The site on this winged helix DNA-binding protein poses a problem of mixed chemistry. Its helices, strands and loops carry many glutamates, interspersed with nonpolar side chains and a few basic ones, so a binder has to cover the nonpolar patches while compensating for any water it strips from the charges beside them. The binder here is an antibody Fv. All structures and binding outcomes below are computed predictions, and none comes from an experiment.

Target sequence: MTENKTLSNLSSVFDSATRIQIMASLTVSPLTYAQLKKICQVTDGKLFRHIDKLIEEGFIEFEKERNDDIKYKRHTIYQLTETGRDTFQQFMKLLMESMI

Starting design: VH: QVQLTESGPGLVAPSQSLSITCTVSGFSLTIHSVHWVRQPPGKGLEWLVVIDQKGKEYYNSALKSRLSISKDNSKSQVFLKMNSLQTDDTAMYYCARGPILLYWGQGTTLTVSS VL: DIELTQSPATLSVTPGDSVSLSCRASQSVSNFLHWYQQKSHESPRLLIKYASLPASGIPSRFSGSGSGTDFTLSINSVETEDFGMYFCQQGRKFPYTFGGGTKLEIK

Binder residues are marked HC (heavy chain) or LC (light chain), and unmarked residues belong to the target. Numbering is sequential along each chain.

## Step 1: HC p.Ile31Lys

HC Ile31, in CDR-H1, rests against Phe62 on a target strand. With lysine in its place, the design is predicted to bind more tightly and becomes the running best. The lysine only grazes the target's Asp52, Ile55 and Phe62, while HC Tyr58 gains contact with Glu82. No salt bridge appears, but a positive charge may suit the generally acidic surroundings.

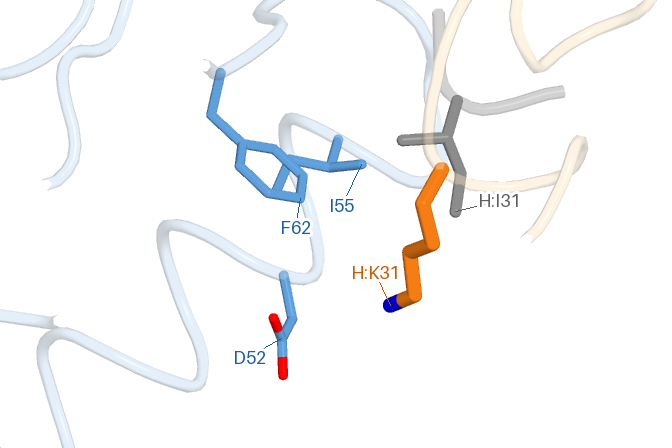
HC p.Ile31Lys, with the old side chain in gray, the new one in orange, and target residues Asp52, Ile55 and Phe62 in blue. The close-ups each come from a single predicted structure, whose polar contacts are dashed; the description keeps to bonds found in a majority of the models.

## Step 2: LC p.Phe32Val

The ring of LC Phe32, in CDR-L1, lies against Pro30 and Gln79. Valine leaves predicted affinity about level and is not kept. The smaller side chain reaches only Pro30. Elsewhere, LC Tyr50 loses its hydrogen bond to Gln79 and HC Leu102 its contact with Glu63, while LC Arg92 exchanges an approach to the like-charged Arg85 for a hydrogen bond to the Val28 backbone. These changes may offset one another.

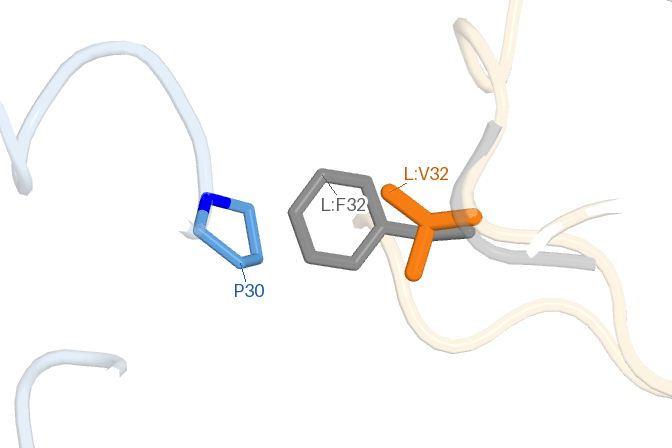
LC p.Phe32Val beside Pro30, with the old binder superimposed on the new pose.

## Step 3: LC p.Phe94Tyr

In CDR-L3, LC Phe94 sits against Glu82 on a target helix. Predicted affinity rises with tyrosine, and the edit is carried forward. The ring keeps the same contact, and HC Ser33 loses a hydrogen bond to Glu61. A more polar ring may be a better neighbor for a carboxylate, but the contacts do not explain the gain.

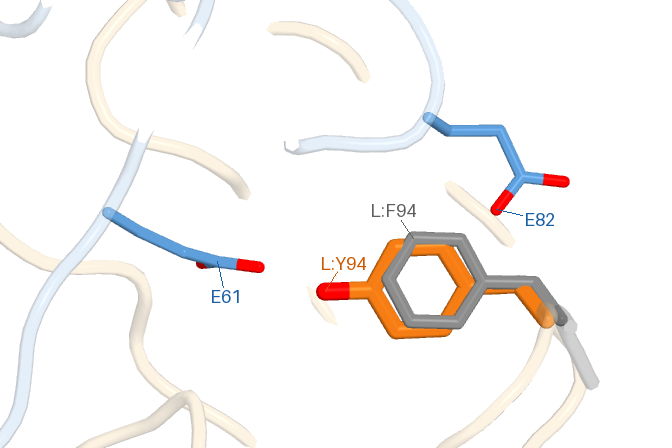
LC p.Phe94Tyr, shown with Glu61 and Glu82.

## Step 4: LC p.Tyr50Lys

LC Tyr50, in CDR-L2, contacts Pro30 and Ile77 and hydrogen-bonds to Gln79. The modelled interaction gets weaker with lysine, so tyrosine stays. Lysine still reaches Pro30 and Ile77, but its hydrogen bonds go to Gln35 and the Pro30 backbone. HC His32, HC Arg97 and HC Ile100 gain contacts, while HC Gln53 and LC Asn31 lose some. A flexible, charged chain probably substitutes poorly for a ring on this nonpolar patch.

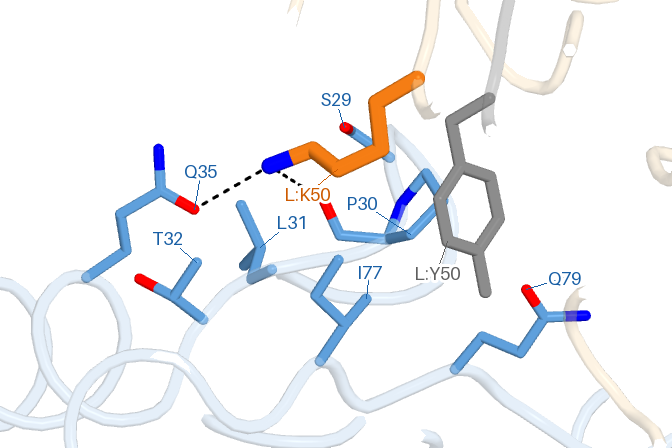
LC p.Tyr50Lys among Pro30, Gln35, Ile77 and Gln79.

## Step 5: LC p.Tyr50Met + LC p.Lys93Arg

These edits replace LC Tyr50, which meets Pro30, Ile77 and Gln79, and LC Lys93 of CDR-L3, which only brushes Glu82. The pair is expected to give a weaker binder and is dropped. Methionine keeps the nonpolar contacts without the Gln79 hydrogen bond, and arginine remains as peripheral as the lysine. HC Gln53 and LC Asn31 again lose contacts as others form. Losing the tyrosine is the likelier cause, though neither edit is tested alone.

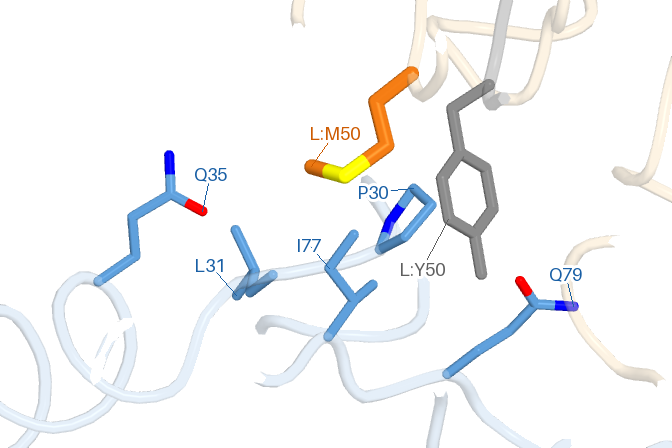
LC p.Tyr50Met, shown with Pro30, Ile77 and Gln79.

## Step 6: LC p.Lys49Asn

Although it belongs to the framework, LC Lys49 forms a salt bridge with Glu65 and leans on Ile77. Predicted affinity is lower with asparagine, and the running best stands. The short, neutral amide scarcely reaches either partner. New hydrogen bonds from HC Ser33 to Glu61 and from HC Tyr58 to Thr83 apparently cannot make up for the lost charge and length.

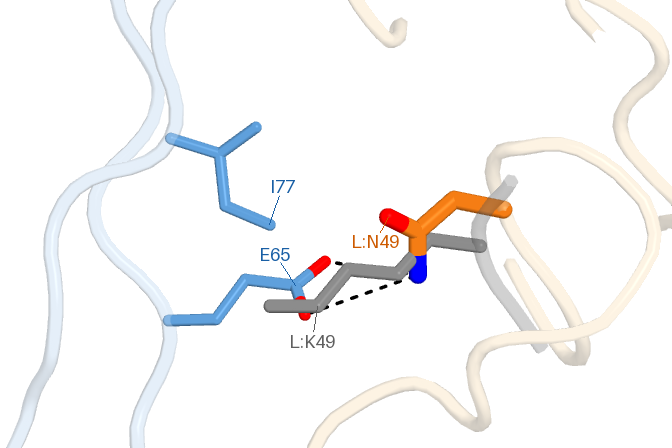
LC p.Lys49Asn near Glu65 and Ile77.

## Step 7: HC p.Gln53His + LC p.Ala55Leu

HC Gln53, in CDR-H2, touches Gly58 and hydrogen-bonds to the backbones of Ile55 and Ile60, whereas LC Ala55, in CDR-L2, hardly reaches Glu65. Together the edits make the modelled interaction stronger, and both enter the running best. Histidine gives up the Ile60 bond, keeps the other contacts and settles against Ile55. Leucine lies along Glu65, where LC Ser56 trades packing for a hydrogen bond, and HC Lys31 closes on Phe62. A snugger fit plausibly explains the gain, but neither edit can be credited separately.

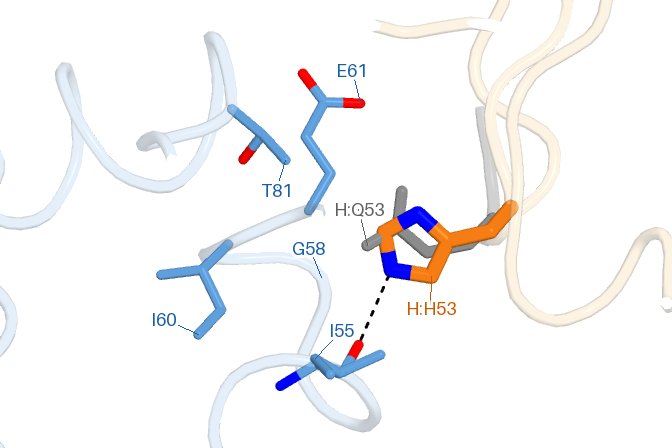
HC p.Gln53His, shown with Ile55, Gly58 and Ile60.

## Step 8: HC p.Arg97His

HC Arg97, at the base of CDR-H3, makes a salt bridge with Glu63. The histidine variant is predicted to bind about as tightly and is not adopted. Histidine has no stable target contact, and the backbone hydrogen bond from LC Tyr94 to Glu82 is lost. Compensation may come from HC Val2 meeting Arg66, LC Lys49 meeting Glu63, and HC His32 bonding to the Phe62 backbone.

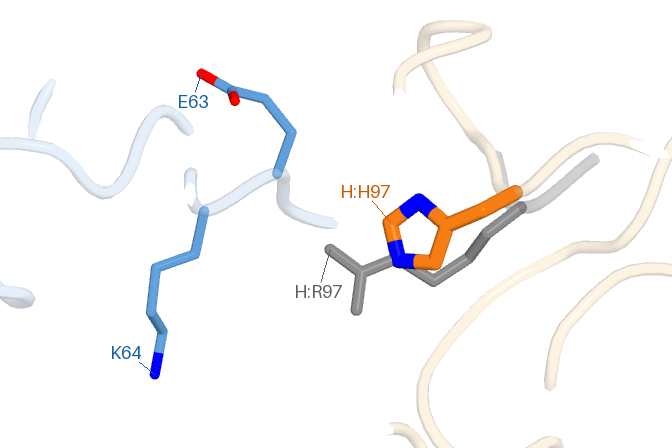
HC p.Arg97His, shown with Glu63 and Lys64.

## Step 9: HC p.Tyr58Phe + HC p.Tyr103Phe

HC Tyr58 of CDR-H2 rests on Glu82, and HC Tyr103 of CDR-H3 skims the stretch from Glu63 to Arg66. Removing both hydroxyls has little effect on predicted affinity, so the running best is unchanged. The rings keep their contacts except the faint one with Arg66, and HC His53 loses its packing against Ile55. Neither hydroxyl appears to contribute much.

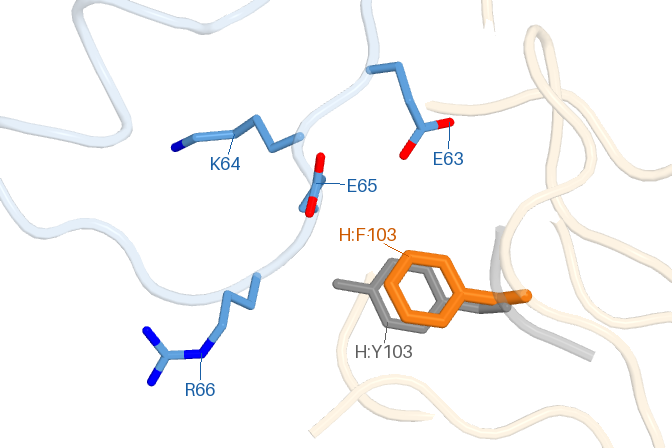
HC p.Tyr103Phe alongside Glu63, Lys64, Glu65 and Arg66.

## Step 10: LC p.Ser30Val + LC p.Arg92Asn

LC Ser30, in CDR-L1, lightly touches Val28, while LC Arg92, in CDR-L3, lies against the similarly positive Arg85. The modelled interaction holds steady, and neither edit is kept. Valine stays marginal, and asparagine has no lasting contact with the target. Any relief from charge repulsion may be cancelled by the lost packing.

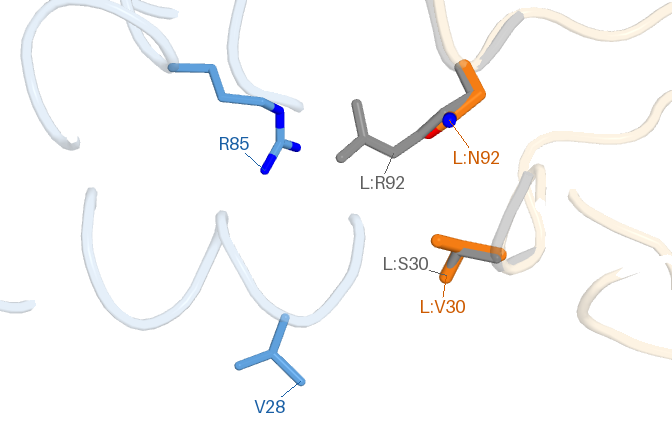
LC p.Ser30Val + LC p.Arg92Asn, shown with Val28 and Arg85.

## Step 11: LC p.Lys49Arg

LC Lys49 pairs with Glu65 and contacts Ile77. With arginine, predicted affinity is essentially the same, and lysine remains in the running best. Arginine reproduces both the salt bridge and the packing. Set beside the asparagine of step 6, this suggests that the position needs a long, positive side chain and accepts either kind.

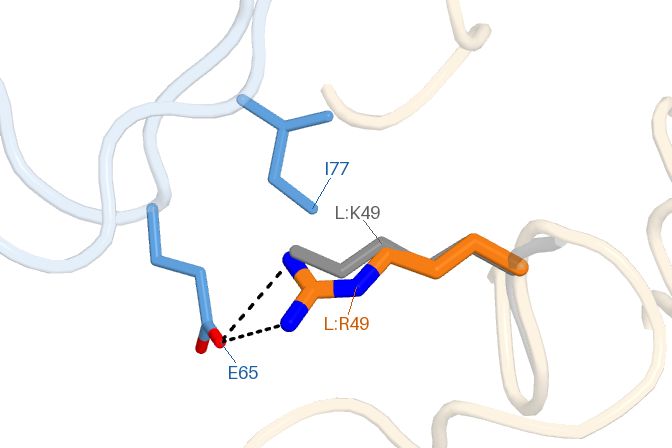
LC p.Lys49Arg next to Glu65 and Ile77.

## Step 12: HC p.Arg97Gly + LC p.Lys49Tyr

HC Arg97 forms a salt bridge with Glu63, and LC Lys49 forms one with Glu65 while touching Ile77. Predicted affinity falls, and the pair is discarded. Tyrosine keeps the Ile77 contact, but both bridges disappear, as does the LC Tyr94 backbone bond to Glu82. HC Val2 and HC His32 pick up Arg66. Steps 6 and 8 point to the lost lysine as the likelier cause, although glycine could also loosen CDR-H3.

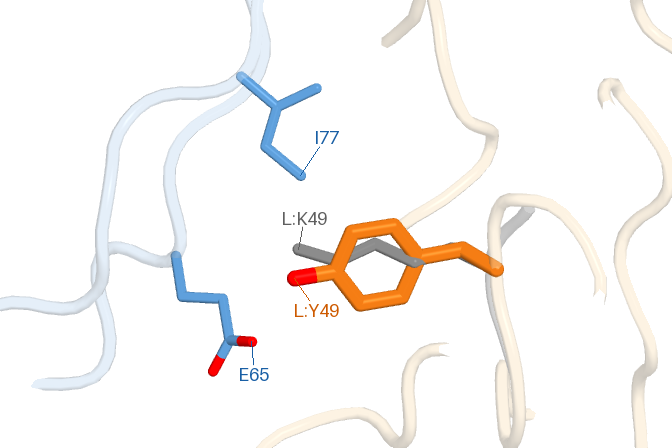
LC p.Lys49Tyr, shown with Glu65 and Ile77.

## Step 13: HC p.Lys54His + HC p.Leu102Gln

HC Lys54, in CDR-H2, hydrogen-bonds to the Glu56 backbone and lies over Glu57 and Gly58. HC Leu102, in CDR-H3, covers Glu63 and Glu65. The edited design is predicted to bind more weakly and is set aside. Histidine preserves the lysine's contacts, but glutamine only skirts Glu63 to Glu65. LC Leu55 also loses its packing against Glu65, and LC Ser56 a hydrogen bond to it. That loosening may be responsible, though reduced positive charge near Glu56 and Glu57 could matter too.

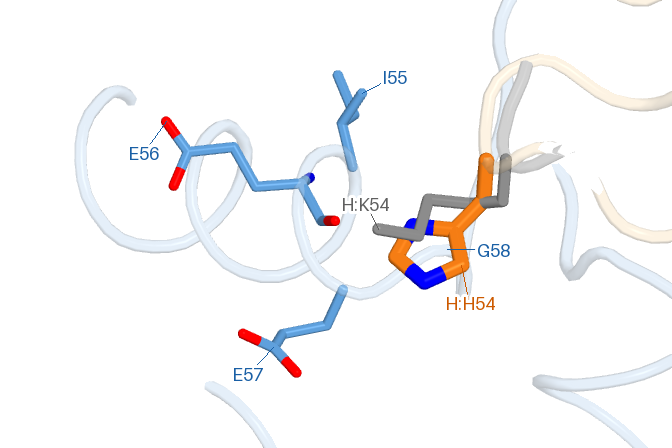
HC p.Lys54His beside Ile55, Glu56, Glu57 and Gly58.

## Step 14: LC p.Tyr50Lys

Lysine again replaces LC Tyr50, the partner of Pro30, Ile77 and Gln79, now in a design carrying the edits of step 7. Predicted affinity is far lower, and the edit is rejected. The complex cannot be modelled with confidence, so no new contacts can be assigned. The direction agrees with step 4, but the larger drop is unexplained.

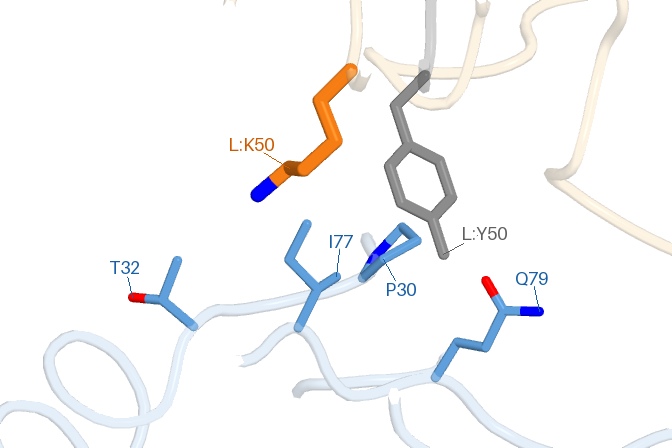
LC p.Tyr50Lys, shown with Pro30, Thr32, Ile77 and Gln79.

## Step 15: HC p.Tyr103Phe + LC p.Pro54Leu

HC Tyr103 makes glancing contact with Glu63 through Arg66, as LC Pro54 of CDR-L2 does with Glu65. The variant is expected to be a comparable binder and is not carried forward. Phenylalanine still brushes Glu63 to Glu65, leucine finds no consistent partner, and the LC Tyr94 backbone bond to Glu82 drops out. Both positions seem too peripheral for these edits to matter.

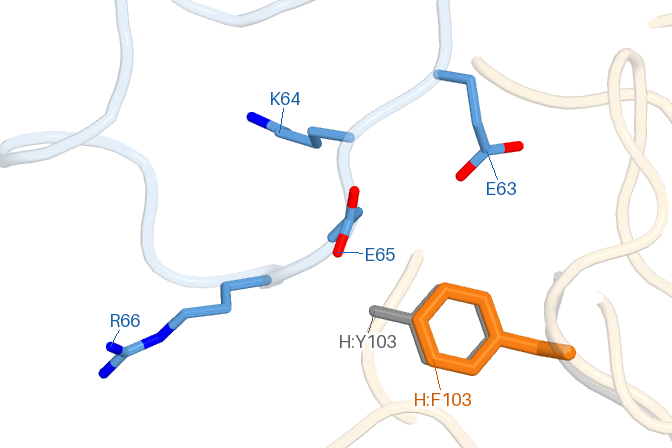
HC p.Tyr103Phe near the stretch from Glu63 to Arg66.

## Step 16: LC p.Ser56Tyr

LC Ser56, in CDR-L2, hydrogen-bonds to Glu65 through both its backbone and its side chain. Predicted affinity hardly moves with tyrosine, and serine is retained. The backbone bond survives, while the side-chain bond and the LC Tyr94 backbone bond to Glu82 are lost. The main chain probably supplies the useful part of this contact.

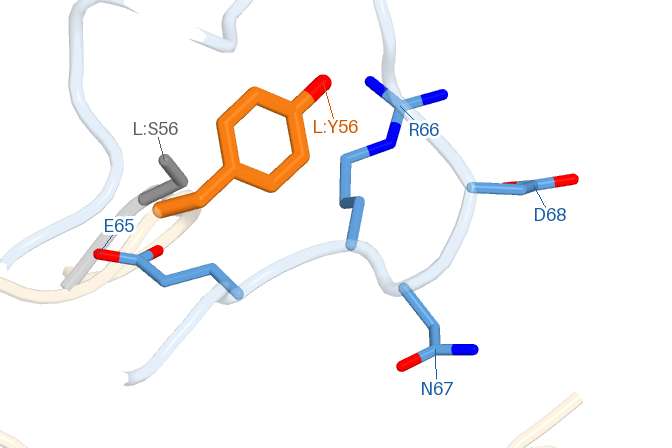
LC p.Ser56Tyr, shown with Glu65, Arg66, Asn67 and Asp68.

## Step 17: HC p.Leu102Asn + LC p.Tyr50Phe

HC Leu102 lies across Glu63 and Glu65, and LC Tyr50 sets its ring against Pro30 and Ile77 while bonding to Gln79. The modelled interaction gets weaker, so the running best stands. Asparagine makes only faint contact with the glutamates, and phenylalanine keeps the ring contacts but cannot bond to Gln79. The LC Tyr94 backbone bond is also absent. Either edit could account for the loss, since both positions are altered in earlier variants with lower predicted affinity.

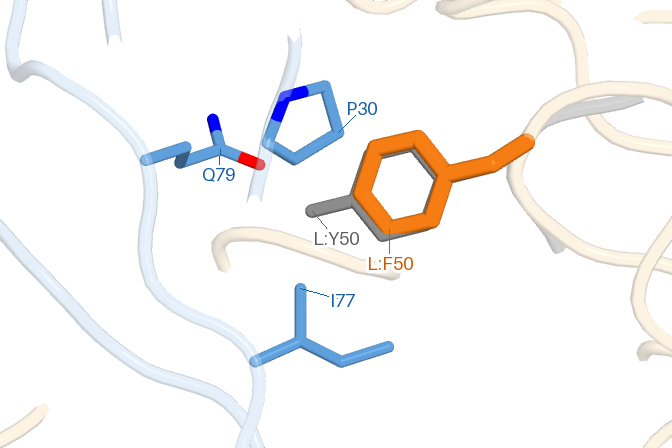
LC p.Tyr50Phe among Pro30, Ile77 and Gln79.

## Step 18: HC p.Tyr103Phe

HC Tyr103, at the fringe of Glu63 through Arg66, is here edited alone. Predicted affinity stays about the same, and the edit is not kept. Phenylalanine grazes the same stretch apart from Arg66. In agreement with steps 9 and 15, the hydroxyl appears dispensable.

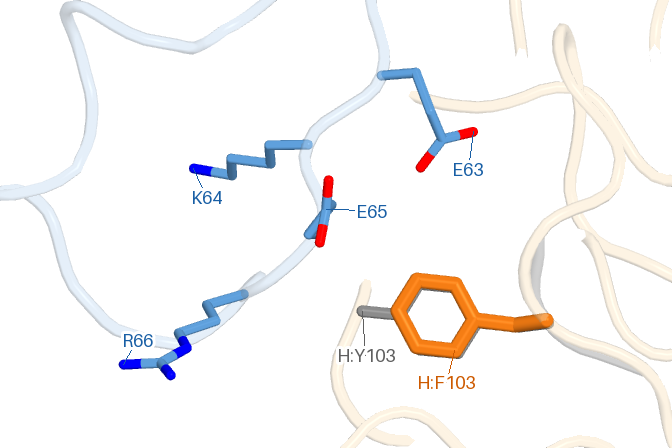
HC p.Tyr103Phe, shown with Glu63, Lys64, Glu65 and Arg66.

## The final design and what the predictions favor

The best design is that of step 7, carrying HC p.Ile31Lys + HC p.Gln53His + LC p.Ala55Leu + LC p.Phe94Tyr. It is predicted to bind far more tightly than the starting design, and its interface is modelled with confidence.

Final design: VH: QVQLTESGPGLVAPSQSLSITCTVSGFSLTKHSVHWVRQPPGKGLEWLVVIDHKGKEYYNSALKSRLSISKDNSKSQVFLKMNSLQTDDTAMYYCARGPILLYWGQGTTLTVSS VL: DIELTQSPATLSVTPGDSVSLSCRASQSVSNFLHWYQQKSHESPRLLIKYASLPLSGIPSRFSGSGSGTDFTLSINSVETEDFGMYFCQQGRKYPYTFGGGTKLEIK

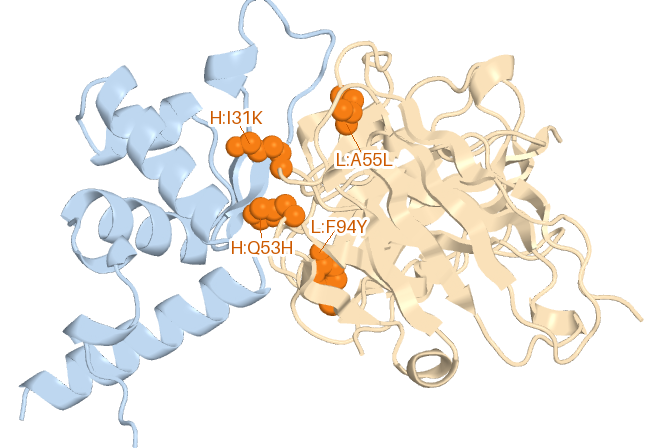
The whole final complex, with the target in pale blue, the binder in pale orange, and side chains that differ from the start as orange spheres.

The predictions favor a binder that surrounds Glu65 with both charge and nonpolar bulk. Lysine or arginine at LC 49 supplies the salt bridge and reaches Ile77, leucines at HC 102 and LC 55 flank the glutamate, and the backbone of LC 56 hydrogen-bonds to it. The evidence for the leucines comes only from paired edits. At LC 50, tyrosine is preferred, probably because it combines a ring against Pro30 and Ile77 with a bond to Gln79, although step 2 loses that bond without a net predicted cost.

Elsewhere, the predictions favor lysine at HC 31 beside Phe62, tyrosine at LC 94 against Glu82 and, in company with LC Leu55, histidine at HC 53 against Ile55 and Gly58. HC His32, HC Pro99 and HC Ile100 cover the strand from Glu61 to Glu63 but are untested. Marginal positions such as HC 103, LC 30 and LC 54 tolerate the edits tried and offer no predicted gain.

The edits to avoid, on these predictions, are those that remove the positive charge at LC 49 or replace LC Tyr50, especially with lysine, and probably those that put a polar amide in place of HC Leu102.